Mutating an antibody Fv against a Streptomyces helix-turn-helix protein

The starting design is an antibody Fv that sets both its heavy chain (HC) and light chain (LC) against a largely helical face of its target, a helix-turn-helix domain-containing protein from Streptomyces.

Starting design: VH: EVQLVESGGGLVQPGRSLRLSCTTSGFKFKYVSMSWFRQAPGKGLEWVGFIKDEIDGYTAEYAAFVKGRFTISRDDSRSIAYLQMTSLKPEDTAVYYCSRGLELGSEYEYWGQGTLVTVSS VL: DILMTQTPLSLSVTPGQPASISCKSSQSLLDSDGYNLLYWYLQKPGQSPQLLIYEASNRYSGVPERFSGSGSGTDFTLKIRRVEAEDVGVYYCMQSLQTPVTFGQGTKVEIK

Target, possibly one domain of the full protein: MSTRTYRLEDPGLLRRLMQRTGDGRAVSIRGLAEATGVHHSTIGHLLTGQQETASEDLAQAIADRVGVDLAILWIQDGRTARSLRRLVMTA

Here is the predicted structure of the unmutated complex.
Amino acid sequence: MSTRTYRLEDPGLLRRLMQRTGDGRAVSIRGLAEATGVHHSTIGHLLTGQQETASEDLAQAIADRVGVDLAILWIQDGRTARSLRRLVMTA
Amino acid sequence: EVQLVESGGGLVQPGRSLRLSCTTSGFKFKYVSMSWFRQAPGKGLEWVGFIKDEIDGYTAEYAAFVKGRFTISRDDSRSIAYLQMTSLKPEDTAVYYCSRGLELGSEYEYWGQGTLVTVSS
Amino acid sequence: DILMTQTPLSLSVTPGQPASISCKSSQSLLDSDGYNLLYWYLQKPGQSPQLLIYEASNRYSGVPERFSGSGSGTDFTLKIRRVEAEDVGVYYCMQSLQTPVTFGQGTKVEIK
């Protein structure tokens, strides 16, 4: 069974997406936690940087709830080169 | 490790001004709200106000007793929150604490050690 | 403003005995998602407040199991199953459902 983990490259991007999800509505920390099946402190610690990674299931659920592809918010742990290419392409 | 350190307290005459600082480390400061609390000697805890992050427009709210005399601000590049106090009264004498919140209405899991403000003639 | 009323305001407890502190709010602390936004803090002598219980009943990380919170709506209780010397201090309940954030008056717990 896969135990892949994903790193939240930019907590600020997640914070901005929570203000305006893919359907245009905001979602609170507690709302995102409820939608993703975790305690709200998990979402909070991702935003504060105290937690830098999430399971594949959690990373996907967060991406789904805010309305973006997984790769917009997350890099698979150990795949920083892919993330750097994305930043260069969008700057 | 999360740290918050209040500073800038001291003895000040009524009607004067004082600026308190809350220096933080160990977390991404710019994505959180920051609150100030106070505790008069021998009394209970009292919320002073908070300031939200940049994404929420740095909006602030204050307790009614503030009545426009205090302003909360922040410097995200230095990870510092400020409490600017003006028109100080003897009843403002207290230990002042800062704490961070995750969002409006959060629990406050980390507190600084406090800084004492004494307002006396 | 939401008024928070703690009882008793003072407790003197023999070590190893239980303690119970009540907190009543002037209005319900349930948010729209069904969470009770009620928190318990301990302020040990000469220290800043430390979080014990969040959302009425959840122990914060590192808090001993002898502490438990219960209640919903307007009536909440903090219990210490077996009081230890290190539990001395003032206990506060706090609500963060709405601004202004408000605290109970505090309950001073002492060892006799």

Numbering is sequential along each chain. Binder residues carry HC or LC, and unprefixed residues belong to the target. In the middle of the interface, CDR-H3 rests HC Leu102 on Ile29, Gly44 and Thr48. On one side, HC Asp53 and HC Asp56 of CDR-H2 pair with Arg15; on the other, the light chain gathers around Arg30 and His40. All structures here are computed rather than measured, as is every verdict on binding.

1. HC L102D puts a carboxylate in place of the leucine lying on Ile29, Gly44 and Thr48. The design is a far poorer predicted binder, and the starting design remains the parent sequence. The complex can no longer be modelled reliably, probably because a charge here must shed water without finding a compensating partner.

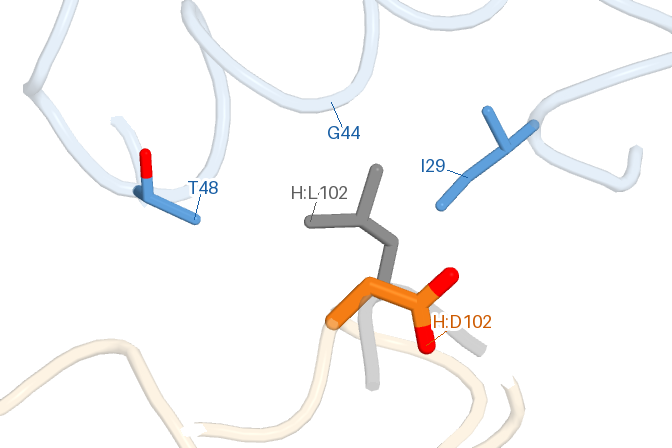
HC L102D beside Ile29, Gly44 and Thr48, with the old side chain gray, the new one orange and target residues blue. Here and below, any dashes link polar atoms that lie close in one sampled model; a bond that most other predictions lack is treated as absent in the text.

2. HC L102I swaps the same leucine, on the same patch, for its isomer. This is predicted to improve binding, and the design becomes the parent sequence. The isoleucine keeps Gly44 and Thr48 and trades Ile29 for Arg15 and Leu47. Hydrogen bonds appear from HC Arg100 to Thr48 and from HC Glu109 to His45, though HC Lys28 and HC Glu103 lose some packing. Branching nearer the backbone seems to fit this surface better while keeping it hydrophobic.

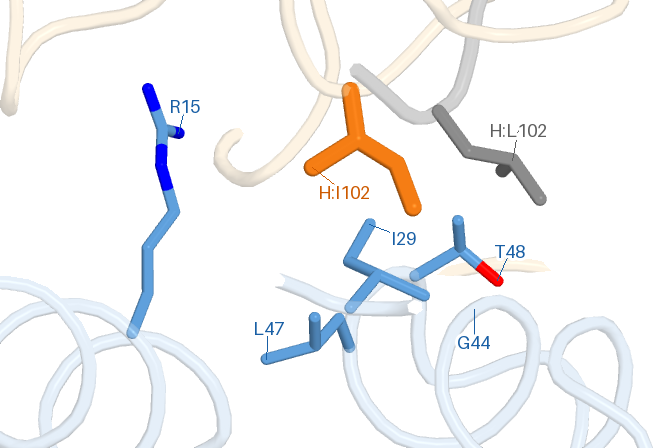
HC L102I among Arg15, Ile29, Gly44, Leu47 and Thr48.

3. HC K28L/I55S/I102G/E103D alters every heavy-chain CDR. Besides the central isoleucine, it replaces a lysine that touches Gly49 and bonds through its backbone to Thr48, an isoleucine on Gly12, Arg15 and Arg16, and a glutamate grazing Ile29. Predicted binding is greatly diminished, and the mutations are dropped. No dependable pose emerges; losing both isoleucines is a plausible cause, but their effect is not isolated.

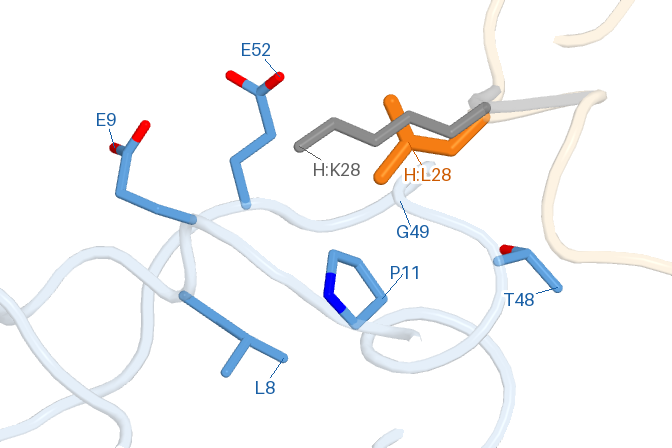
HC K28L, laid onto the parent's pose, near Pro11, Thr48, Gly49 and Glu52.

4. HC I102N offers a neutral amide where isoleucine meets Arg15, Gly44, Leu47 and Thr48. It is predicted to impair binding severely, so isoleucine stays. The Fv's placement is again uncertain. Since asparagine fails as aspartate does, the trouble is probably polarity and lost hydrophobic packing, beyond charge alone.

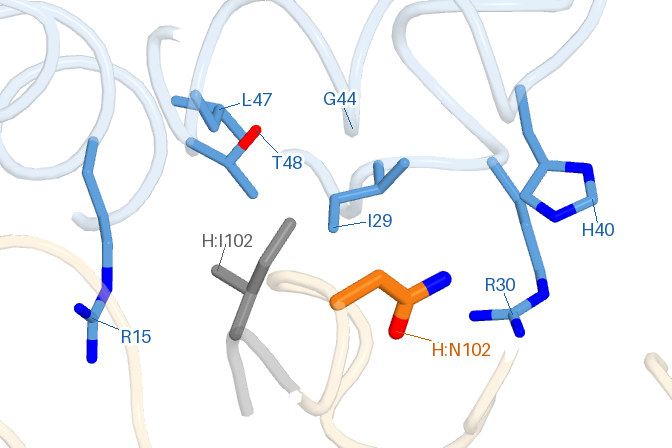
HC I102N, laid onto the parent's pose, with Arg15, Ile29, Gly44, Leu47 and Thr48.

5. HC E107Y/LC N58W replaces a glutamate hydrogen-bonded to His40 and a CDR-L2 asparagine with no lasting target contact. The modelled interface improves, and both mutations are carried forward. The tyrosine only brushes Gly44, whereas the tryptophan lies against Arg30 and His40. A broad indole suits those flat side chains and looks the likelier contributor, though this design cannot separate the two.

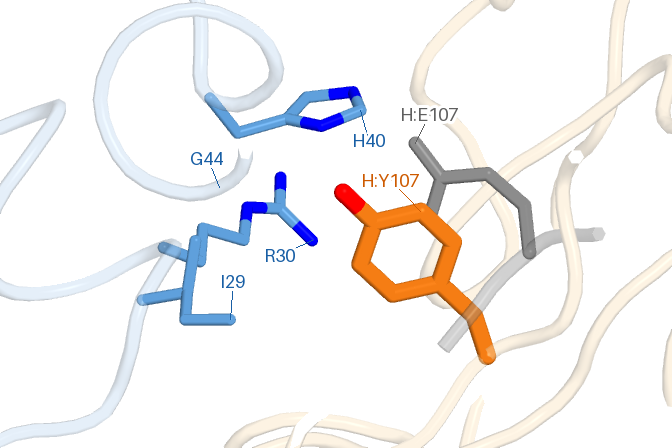
HC E107Y near Ile29, Arg30, His40 and Gly44.

6. HC D56E comes with LC Y35I/Y54K/S61W. The aspartate forms a salt bridge with Arg15, LC Tyr35 contacts Arg30 and Glu34, framework LC Tyr54 leans on His40, and the serine is free of the target. The result is a much poorer predicted binder and is discarded. The glutamate bonds to Gln19 instead of Arg15, and the isoleucine keeps Arg30 but loses the Glu34 hydrogen bond. The lysine bonds to His40, while the tryptophan finds no steady partner. The lost polar interactions may contribute.

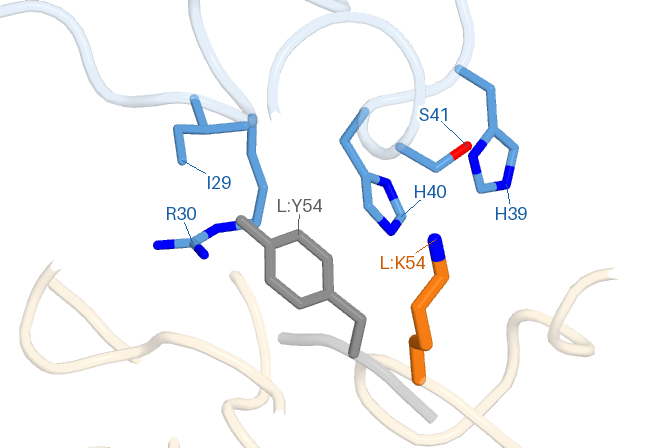
LC Y54K with Arg30, His39, His40 and Ser41.

7. HC R100Y/LC S61I changes the arginine that rests on Thr48 and hydrogen-bonds to Gln50, along with the same unengaged serine. The modelled interface deteriorates, and neither is kept. Tyrosine retains Thr48 but not Gln50, and the isoleucine makes no stable contact. Elsewhere, HC Lys28 loses a salt bridge to Glu52 while LC Asp31 gains one to Arg30. A rigid ring probably cannot reproduce the arginine's hydrogen bonding.

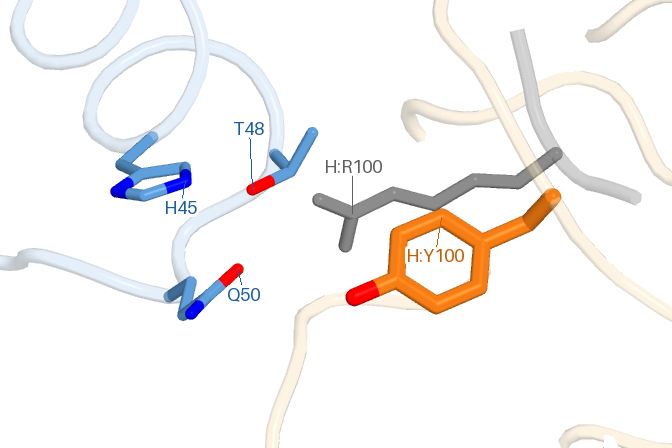
HC R100Y beside His45, Thr48 and Gln50.

8. HC D56N neutralizes the aspartate paired with Arg15. This is predicted to diminish binding, leaving the parent sequence unchanged. Asparagine makes only glancing contact with Arg15 and Gln19. Its shape is nearly that of aspartate, so the missing charge is the likely explanation.

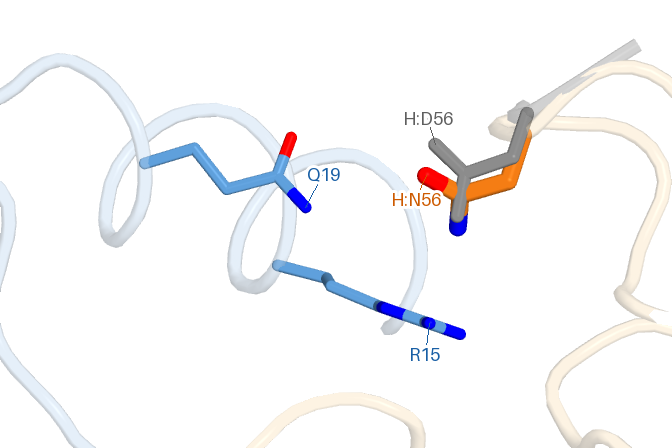
HC D56N with Arg15 and Gln19.

9. HC I55L/G57N is combined with LC N36S/S61I. Of the old residues, only HC Ile55 consistently touches the target, at Gly12, Arg15 and Arg16. This design is a better predicted binder, and all four mutations enter the parent sequence. HC Leu55 keeps the same partners, while HC Asn57 and LC Ser36 remain unengaged. LC Ile61 now reaches His39 and Ser41. That added packing may help, but it is absent in design 7 and so appears to depend on context.

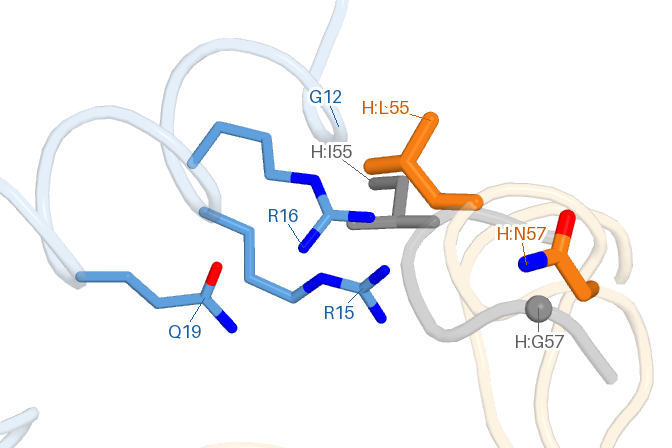
HC I55L/G57N near Gly12, Arg15, Arg16 and Gln19.

10. HC E103G/L104P/Y110L is joined by LC I61F. The glutamate skims Arg15 and Gln19, and the leucine nestles among Arg15, Met18, Gln19 and Ile29. The tyrosine hydrogen-bonds to Gln50, and the isoleucine covers His39 and Ser41. The modelled interface deteriorates sharply, and the set is rejected. Glycine, proline and phenylalanine make only marginal contacts, HC Leu110 loses Gln50, and HC Arg100 loses its bond to Thr48. Glycine and proline may also reshape CDR-H3, although no single mutation can be blamed.

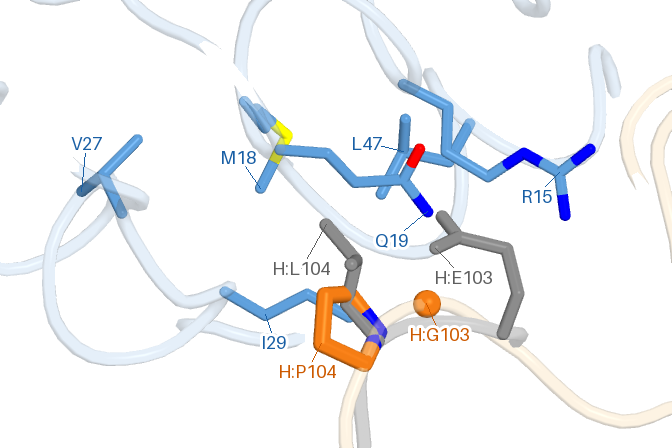
HC E103G/L104P with Arg15, Met18, Gln19, Ile29 and Leu47.

11. HC Y107P replaces a tyrosine in light contact with Ile29, His40, Ser41 and Gly44. The mutation is predicted to impair binding and is not retained. Proline has no steady partner, HC Leu104 comes off Arg15 and Met18, and HC Leu55 leaves Gly12. These distant losses suggest that proline's constrained backbone changes how the loop sits.

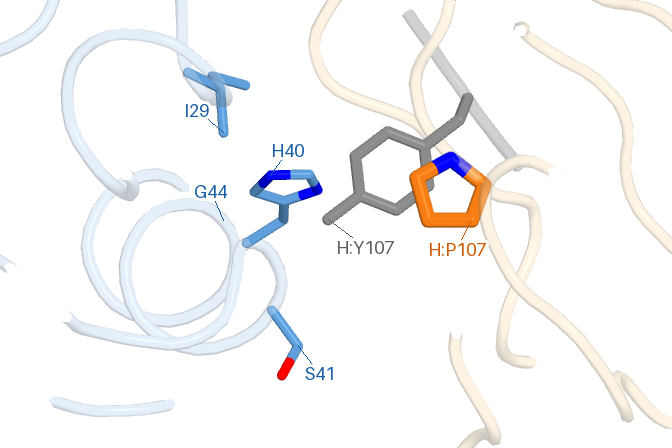
HC Y107P near Ile29, His40, Ser41 and Gly44.

12. HC F27E exchanges the CDR-H1 phenylalanine lying against Gln50 for an acid. Predicted binding falls steeply, so phenylalanine stays. There is no trustworthy pose from which to read contacts. An aromatic residue here often supports the fold of CDR-H1, so the damage may extend beyond Gln50.

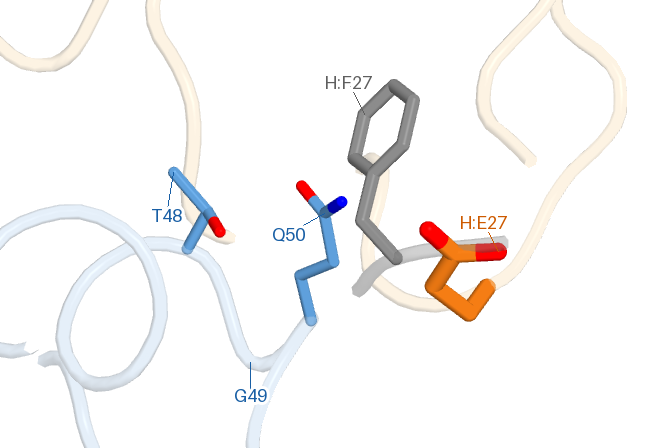
HC F27E beside Thr48, Gly49 and Gln50.

13. LC L37R places a positive charge at a CDR-L1 position with no persistent target contact. It is predicted to boost binding and joins the parent sequence. The arginine itself scarcely reaches Ser28, but LC Asp33 now hydrogen-bonds to that serine and LC Tyr54 settles on Arg30, while LC Tyr35 leaves Gly31. The benefit is probably indirect, through the positioning of neighbouring residues.

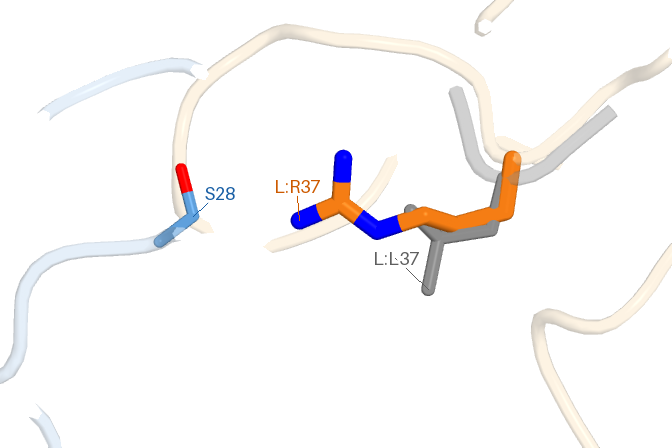
LC L37R with Ser28.

14. LC Y60M substitutes methionine for a CDR-L2 tyrosine resting on His40. Predicted binding is essentially unchanged, and the parent sequence keeps tyrosine. Methionine also lies on His40, although HC Tyr107 loses its packing there. Neither the ring nor the hydroxyl seems essential at this position.

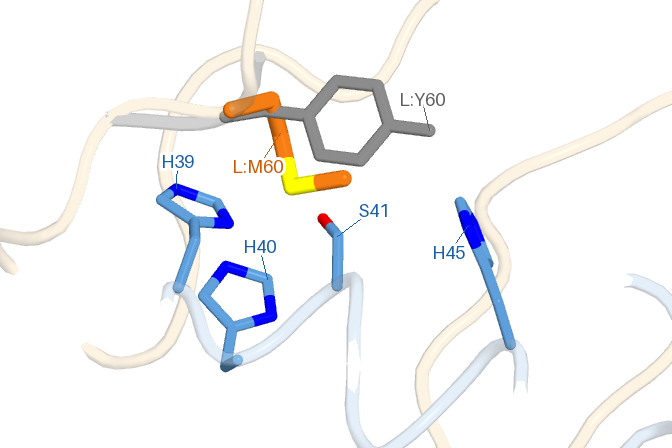
LC Y60M near His39, His40, Ser41 and His45.

15. LC W58Y puts a smaller aromatic in place of the tryptophan, which now spans Arg30, Ala33, Glu34, His39 and His40 and hydrogen-bonds to His39. The design is a far poorer predicted binder, so tryptophan stays. Tyrosine holds only Arg30, and HC Arg100, LC Asp33 and LC Tyr54 lose interactions too. Aromaticity alone appears insufficient: the site probably needs the indole's breadth and its hydrogen bond.

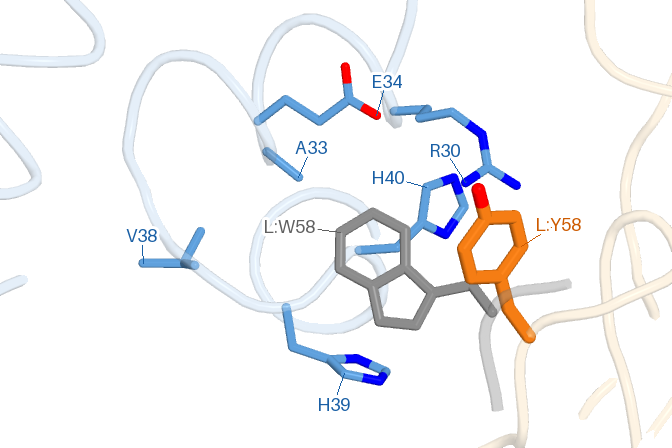
LC W58Y among Arg30, Ala33, Glu34, His39 and His40.

16. HC R100Y/G101H replaces the arginine, now hydrogen-bonded to Thr48 and Gln50, and the adjacent glycine, which has no regular target partner. The pair is predicted to impair binding greatly and is dropped. Tyrosine touches Thr48 but makes neither bond, and histidine adds no stable contact. HC Tyr107 gains a bond to His40, but packing loosens in CDR-H2 and CDR-L1. As in design 7, losing arginine is the suspected cause, though neither design changes it alone.

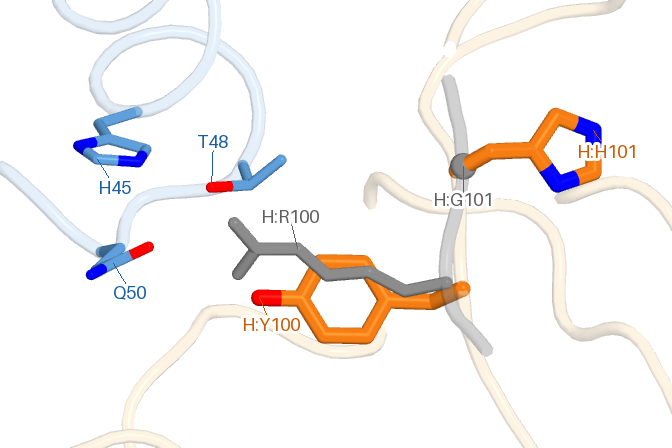
HC R100Y/G101H with His45, Thr48 and Gln50.

17. HC G105E adds a side chain to a CDR-H3 glycine that does not normally touch the target. The modelled interface is about as good as before, and glycine is retained. The glutamate lies against Ile29 and hydrogen-bonds to its backbone. These contacts bring no evident gain, perhaps because desolvating the charge offsets them.

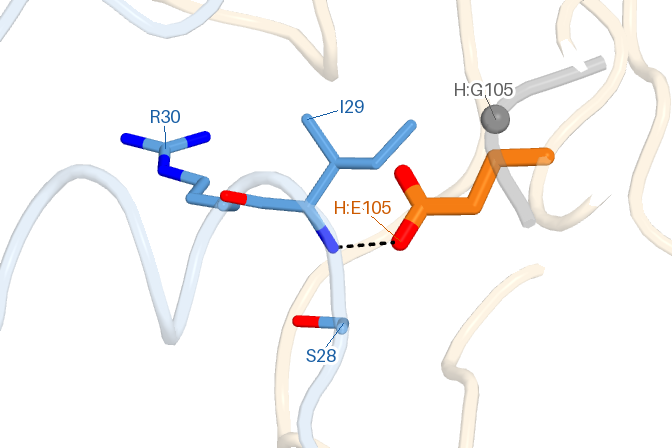
HC G105E beside Ser28, Ile29 and Arg30.

18. LC D33P/Y35S changes the aspartate bonded to Ser28 and the tyrosine that covers Arg30 and bonds to Glu34. The pair is predicted to diminish binding and is left out. Proline just grazes Ser28, and serine skims Ser28 and Arg30. LC Ser57 gains a bond to Arg30, but LC Trp58 loses its bond to His39 and HC Tyr107 comes off His40. The replacements probably lack the reach to hold this edge.

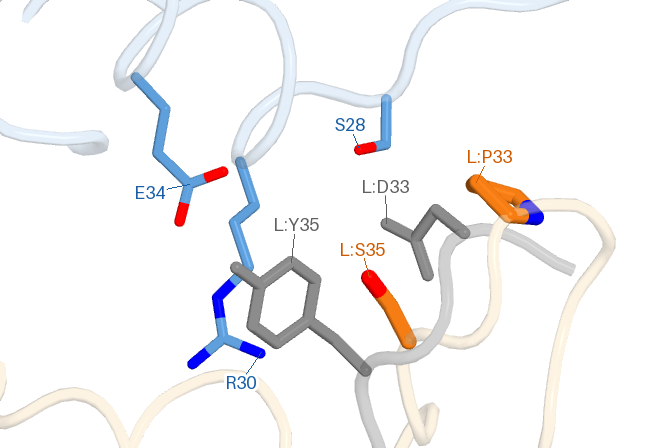
LC D33P/Y35S with Ser28, Arg30 and Glu34.

The best overall is design 13, carrying HC I55L/G57N/L102I/E107Y and LC N36S/L37R/N58W/S61I. It is a far better predicted binder than the start, and its interface is modelled with confidence.

Final sequence: VH: EVQLVESGGGLVQPGRSLRLSCTTSGFKFKYVSMSWFRQAPGKGLEWVGFIKDELDNYTAEYAAFVKGRFTISRDDSRSIAYLQMTSLKPEDTAVYYCSRGIELGSYYEYWGQGTLVTVSS VL: DILMTQTPLSLSVTPGQPASISCKSSQSLLDSDGYSRLYWYLQKPGQSPQLLIYEASWRYIGVPERFSGSGSGTDFTLKIRRVEAEDVGVYYCMQSLQTPVTFGQGTKVEIK

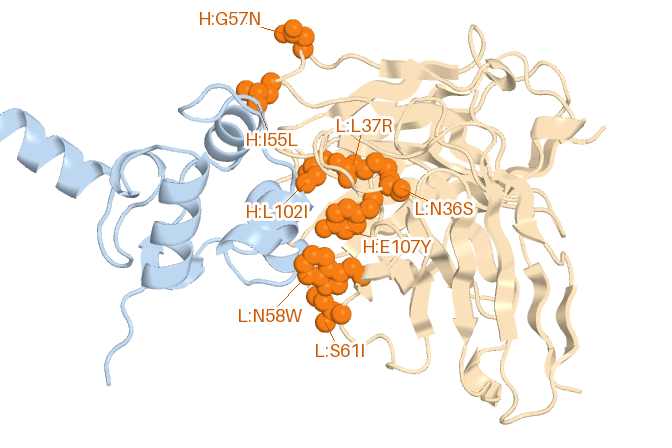
The final complex, with the target pale blue, the binder pale orange and side chains that differ from the start as orange spheres.

Against this target, the predictions favor a branched hydrophobic residue at HC 102, isoleucine over leucine, on the patch formed by Ile29, Gly44, Leu47 and Thr48. They also favor tryptophan at LC 58, stretching from Arg30 to His39 and His40. Around Arg15, the preferred arrangement pairs the charge with HC Asp53 and HC Asp56, with nonpolar packing nearby from HC Leu55 and HC Leu104. Near Thr48 and Gln50, it keeps the ring of HC Phe27 and the hydrogen bonds of HC Arg100 and HC Tyr110. Along Ser28, Arg30 and Glu34, it uses LC Asp33, LC Tyr35 and LC Glu55, apparently helped indirectly by LC Arg37.

There is some latitude at LC 60, which accepts methionine, and HC 105, which accepts glutamate. The predictions argue against polar residues at HC 102, an acid at HC 27, neutralizing HC Asp56, shrinking LC Trp58 and putting proline at HC 107.